User: The target is the UBC core domain of human ubiquitin-conjugating enzyme E2 S.

Target sequence: HIIRLVYKEVTTLTADPPDGIKVFPNEEDLTDLQVTIEGPEGTPYAGGLFRMKLLLGKDFPASPPKGYFLTKIFHPNVGANGEICVNVLKRDWTAELGIRHVLLTIKCLLIHPNPESALNEEAGRLLLENYEEYAARARLLTEIHGG

Starting binder: QRRAERRYRRALRRFDRLDEEELRIFADMFEAWLDGGESPEEIARRLGGSRRGERAARAFLRIVEAVASERLLLRFAARLTRRVAEADERRRR

The predicted pose of the binder on its target:
Amino acid sequence: HIIRLVYKEVTTLTADPPDGIKVFPNEEDLTDLQVTIEGPEGTPYAGGLFRMKLLLGKDFPASPPKGYFLTKIFHPNVGANGEICVNVLKRDWTAELGIRHVLLTIKCLLIHPNPESALNEEAGRLLLENYEEYAARARLLTEIHGG
Amino acid sequence: QRRAERRYRRALRRFDRLDEEELRIFADMFEAWLDGGESPEEIARRLGGSRRGERAARAFLRIVEAVASERLLLRFAARLTRRVAEADERRRR
């Protein structure tokens, strides 16, 4: 049953992805998804192409997937190892949400970072206290790593 | 295990030789099988009525027989998804 749900959704995402997103299944394991997200226009990430992994796990969709950026990014909700922290991947997860919703939420997180629960406390602090410095550092990392 | 891996590789040879039209018929068979409610043989009979359908059906039945574990099934599903995506990209050109 899990394979049926995963196959159908991944096939749909591959054929008709959300704007700015592409999905590349791992050749060895359909539950391990490589994804690219274009940095949204109007953000410090614009012009960057960000690679990430979405790991569904054995208990998907009962348990949420885990998301990791592989491209280095300066962002309050992304930890030093690339781990993505957002409520839809933990306490707000429900089995009906699906992979498309998760990817759209991560894209939205690039547009609207959440400084209140920052994995990267420096990025969260700068976002609140000195937006210009936050944006400059995010843009710099995007230029270095986002190509 | 080695026995399961050898059967899987043999089944893949037939699958890998499918052309673009045969691949799409195969994908429909695979999806129907995942939906449940029909045996692989019923699915192959229903969707495999053309010459290309016969080649897709033979590959499909071999794959179903060979993917004996969840791991092999996930591995094959990833390969199928990639092949279909590549074919769709070529068609758009």

Model: All structures and effects on binding here are computed predictions, not measurements.

User: What does F30L+A78Q do to the binder?

Model: It underperforms in silico, so the starting design remains the template. Binder F30 originally rests against target Y7, and binder A78 against target E27 and L30. The variant cannot be placed reliably, so its contacts are unknown. Leucine may cover Y7 less well, or glutamine may crowd the target loop, but their effects cannot be separated.

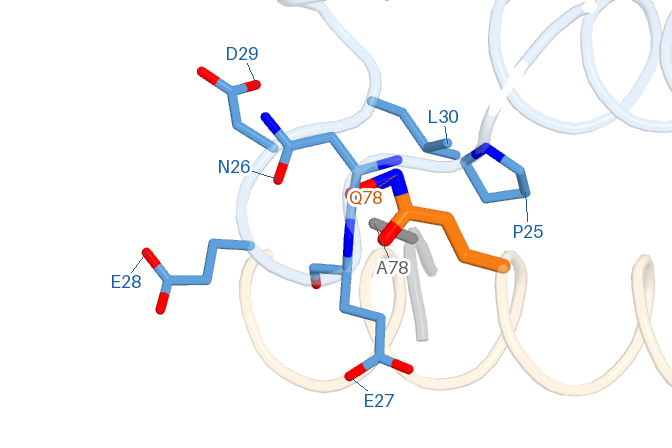
A78Q is shown beside target P25 through L30, with the old side chain gray, the new one orange and target residues blue. Each close-up shows one of several predicted models, with close polar atoms joined by dashes; only those that persist from model to model count as bonds in the text.

User: What about T81I?

Model: This substitution is predicted to strengthen binding and enters the template. In binder helix 5, T81 touches target V10, T14 and P25. Isoleucine keeps these and adds Y7, T11 and L30. Replacing a hydroxyl with a larger hydrocarbon group probably suits this mostly nonpolar patch.

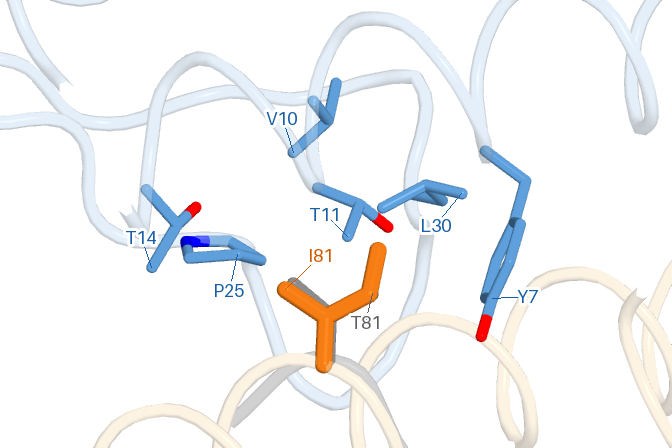
T81I is shown among target Y7, V10, T11, T14, P25 and L30.

User: And G48S?

Model: The prediction is essentially unchanged, and the template keeps glycine. Neither residue makes lasting contact with the target from this binder loop.

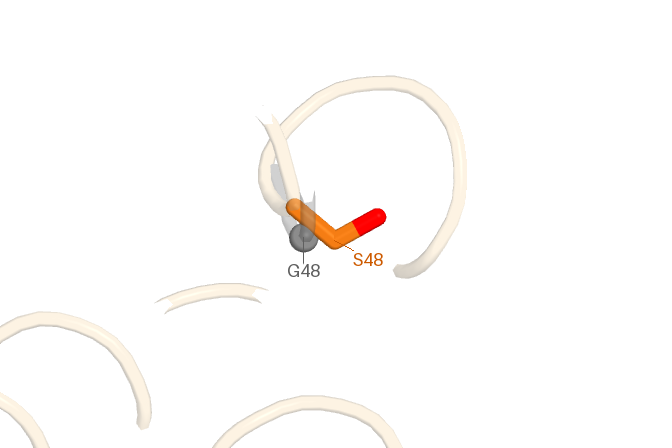
G48S is shown with no target residue close enough to draw.

User: How does R75H+I81V fare?

Model: It comes out far behind in the prediction and is dropped. In the template, binder R75 forms a salt bridge with target E28, while I81 fills the patch around target V10. No reliable arrangement emerges for the variant. Shorter, mostly neutral histidine would probably lose the salt bridge, and valine offers less surface, but neither substitution can be singled out.

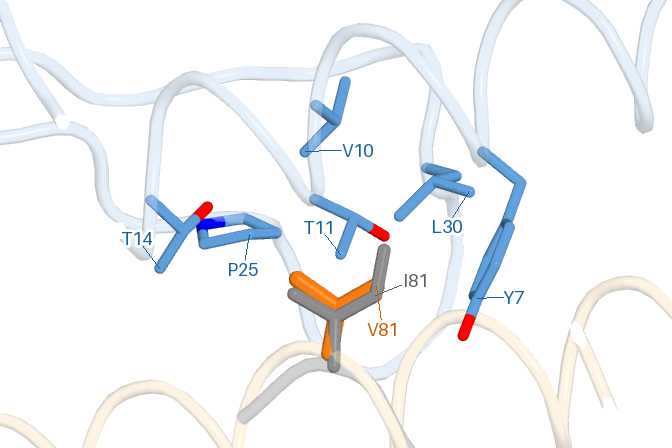
I81V is shown with target Y7, V10, T11, T14, P25 and L30.

User: What happens with A85Y?

Model: The variant is far superior by the score and becomes the template. A85, a turn beyond I81 in binder helix 5, only grazes target T14, whereas tyrosine lies against both T14 and F24. The ring plausibly covers surface that a methyl group cannot reach. Binder L74 also gains a backbone hydrogen bond with target L30, although I81 loses its contact with L30 and binder R82 its salt bridge to target E27.

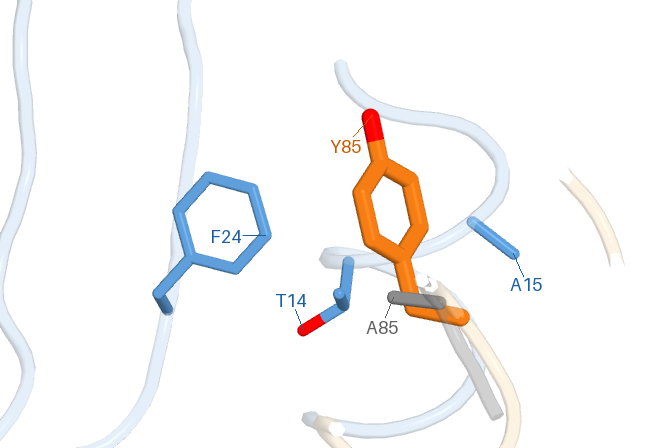
A85Y is shown next to target T14, A15 and F24.

User: What does G49S do?

Model: It is level with the template by the score and is not kept. Neither glycine nor serine engages the target from this loop. Binder L34 picks up target I3, and binder R82 target F24, without evident benefit.

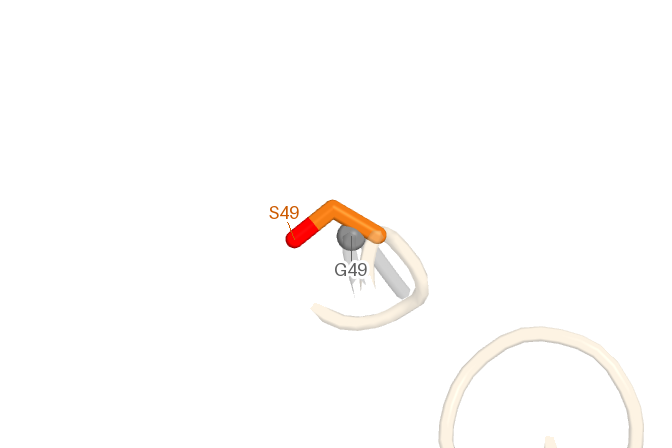
G49S is shown without any target residue in drawing range.

User: And G49F+R51E?

Model: This pair comes out slightly ahead in the prediction and is carried forward. Binder positions 49, in the loop, and 51, in helix 4, have no persistent target partner before or after, so the contacts do not explain the gain.

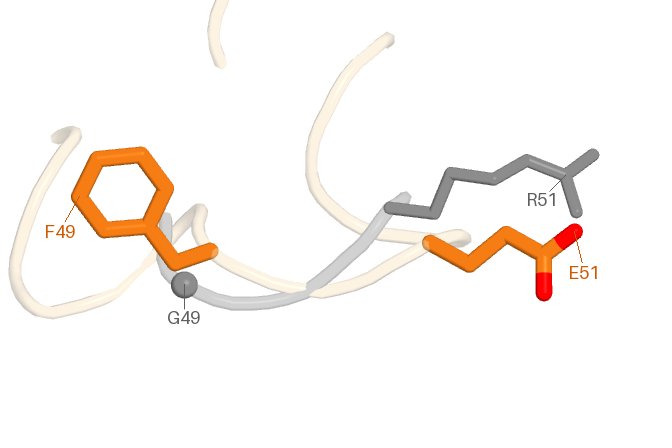
G49F+R51E is shown with no target residue near enough to appear.

User: What about E51R+A68S?

Model: The variant roughly ties in silico, leaving the template as it is. Neither position 51 nor loop position 68 holds a target contact in either form. Restoring arginine has no apparent cost here, which leaves the value of E51 uncertain.

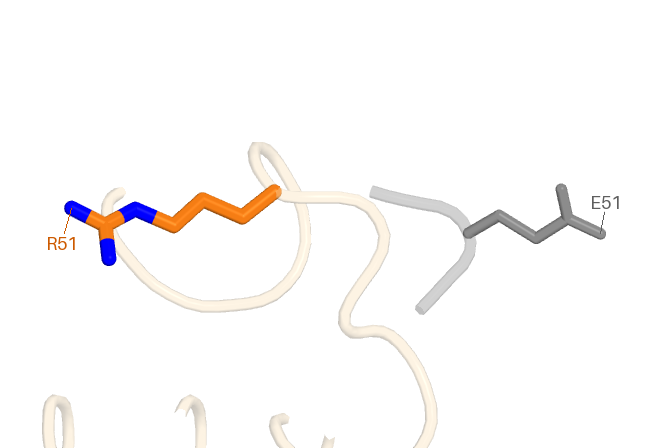
E51R is shown with the old binder laid onto the new pose and no target residue in range.

User: How does E31A+L74G compare?

Model: Predicted binding stays about the same, and neither substitution is kept. In binder helix 2, E31 has a salt bridge to target K8, while alanine merely brushes Y7. Binder L74 touches target I3, L30 and T31 and hydrogen-bonds to the L30 backbone, while glycine only skims I3 and L30.

Other contacts may compensate, since the backbones of binder W33 and L34 gain hydrogen bonds to target R4, and binder R82 regains its salt bridge with target E27.

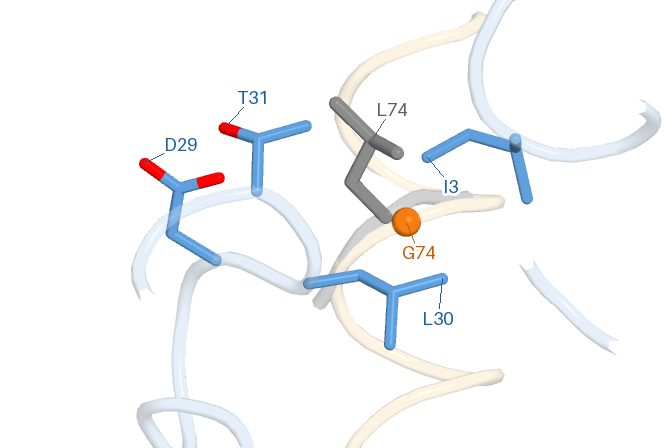
L74G is shown beside target I3, D29, L30 and T31.

User: What is the effect of L74R+Y85N?

Model: It is predicted to weaken binding greatly, so the template stands. Binder R74 keeps target I3, T31 and the backbone bond, and trades packing against L30 for a salt bridge with D29. Binder N85 hydrogen-bonds to target T14 but gives up the ring's packing against T14 and F24. Given the earlier A85Y result, losing the ring is a likely cause, though arginine may contribute.

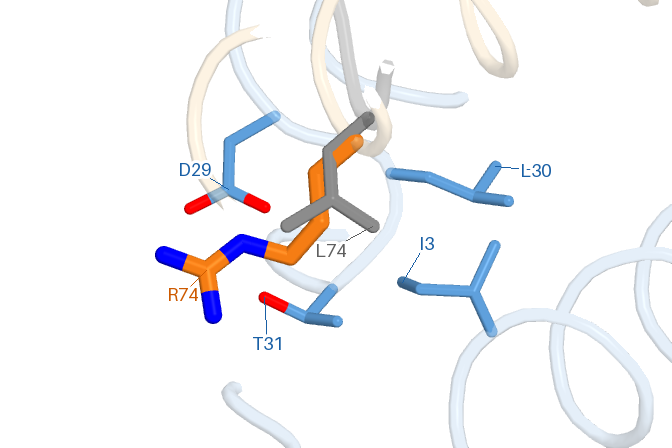
L74R is shown with target I3, D29, L30 and T31.

User: And F49S?

Model: The score hardly moves, and F49 stays in the template. Neither side chain has a stable target contact. Elsewhere, binder R82 gains a hydrogen bond to target Q34, and binder E31 loses its salt bridge with target K8.

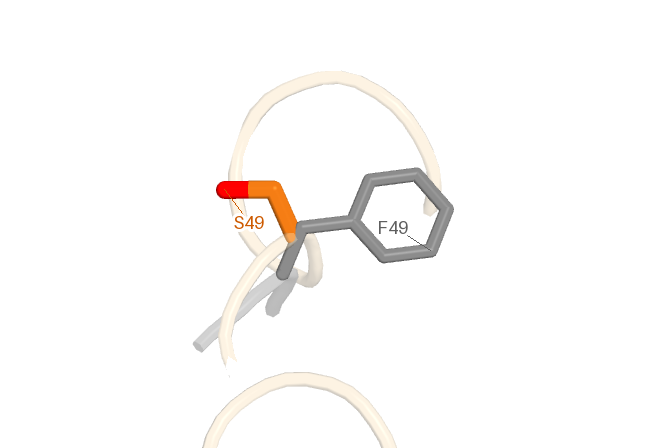
F49S is shown with no target residue close enough to include.

User: What does L12K+A68S give?

Model: It slightly outperforms the template in silico, and both substitutions are adopted. Neither position 12, in binder helix 1, nor position 68 engages the target before or after. Binder R79 gains a hydrogen bond to the backbone of target E27 and a salt bridge with E28, and binder Y85 reaches target A15. These shifts might help, but their link to either substitution is unclear.

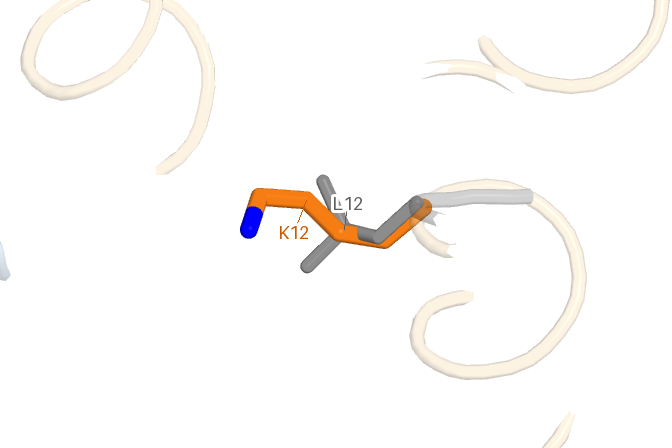
L12K is shown without any target residue in drawing range.

User: How about E54Q+Y85A?

Model: This variant is far inferior by the score and is set aside. Position 54, in binder helix 4, has no regular target partner as either residue. Y85 covers target T14, A15 and F24, whereas alanine scarcely reaches T14. The salt bridge from binder D35 to target K8 and the backbone bond from binder L74 to target L30 also disappear. Removing the ring probably drives the loss, mirroring A85Y, although E54Q is not tested alone.

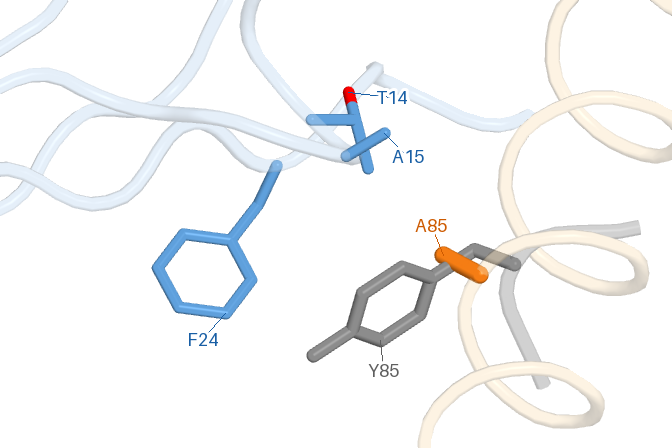
Y85A is shown next to target T14, A15 and F24.

User: What does F49S do on the current template?

Model: Here it comes out slightly ahead in the prediction and is kept. Position 49 still makes no lasting target contact, and binder Y85 loses its touch on target A15, so the contacts offer no explanation. Since the same substitution is neutral on the earlier template, this is weak evidence for serine.

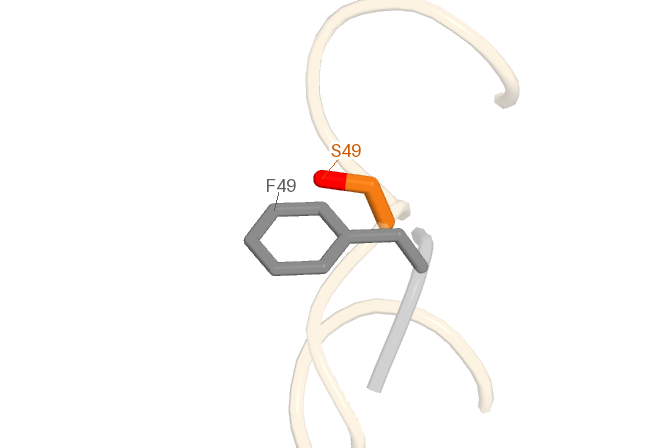
F49S is shown with no target residue near enough to draw.

User: Which design is best overall, and what does this target want from a binder?

Model: The best carries L12K+G49S+R51E+A68S+T81I+A85Y. It is far superior to the start by the score, and its interface is predicted with confidence.

Final binder: QRRAERRYRRAKRRFDRLDEEELRIFADMFEAWLDGGESPEEIARRLGSSERGERAARAFLRIVEAVSSERLLLRFAARLIRRVYEADERRRR

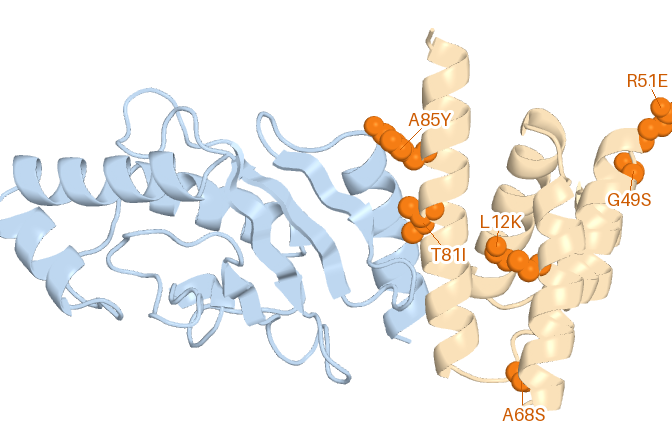
The final complex shows the target in pale blue and the binder in pale orange, with side chains that differ from the start as orange spheres.

The predictions favor substantial hydrophobic surface along binder helix 5. The clearest support is for isoleucine at 81, against target Y7, V10, T11, T14 and P25, and an aromatic ring at 85, against T14 and F24. Tyrosine is the only aromatic tried there.

Around these, binder F30, L34, A77 and L80 enclose target Y7, while L34, L73 and L74 cover target I3. Complementary charges flank this core, with binder D35 meeting target R4 and K8, and binder R75 and R79 meeting target E28. None of these positions is tested alone, and binder E31 and L74 can be trimmed together with little predicted change.

The predictions argue against alanine or asparagine at 85, and against F30L+A78Q and R75H+I81V, though all these losses come from paired substitutions. Variants confined to positions away from the interface offer slight gains at most.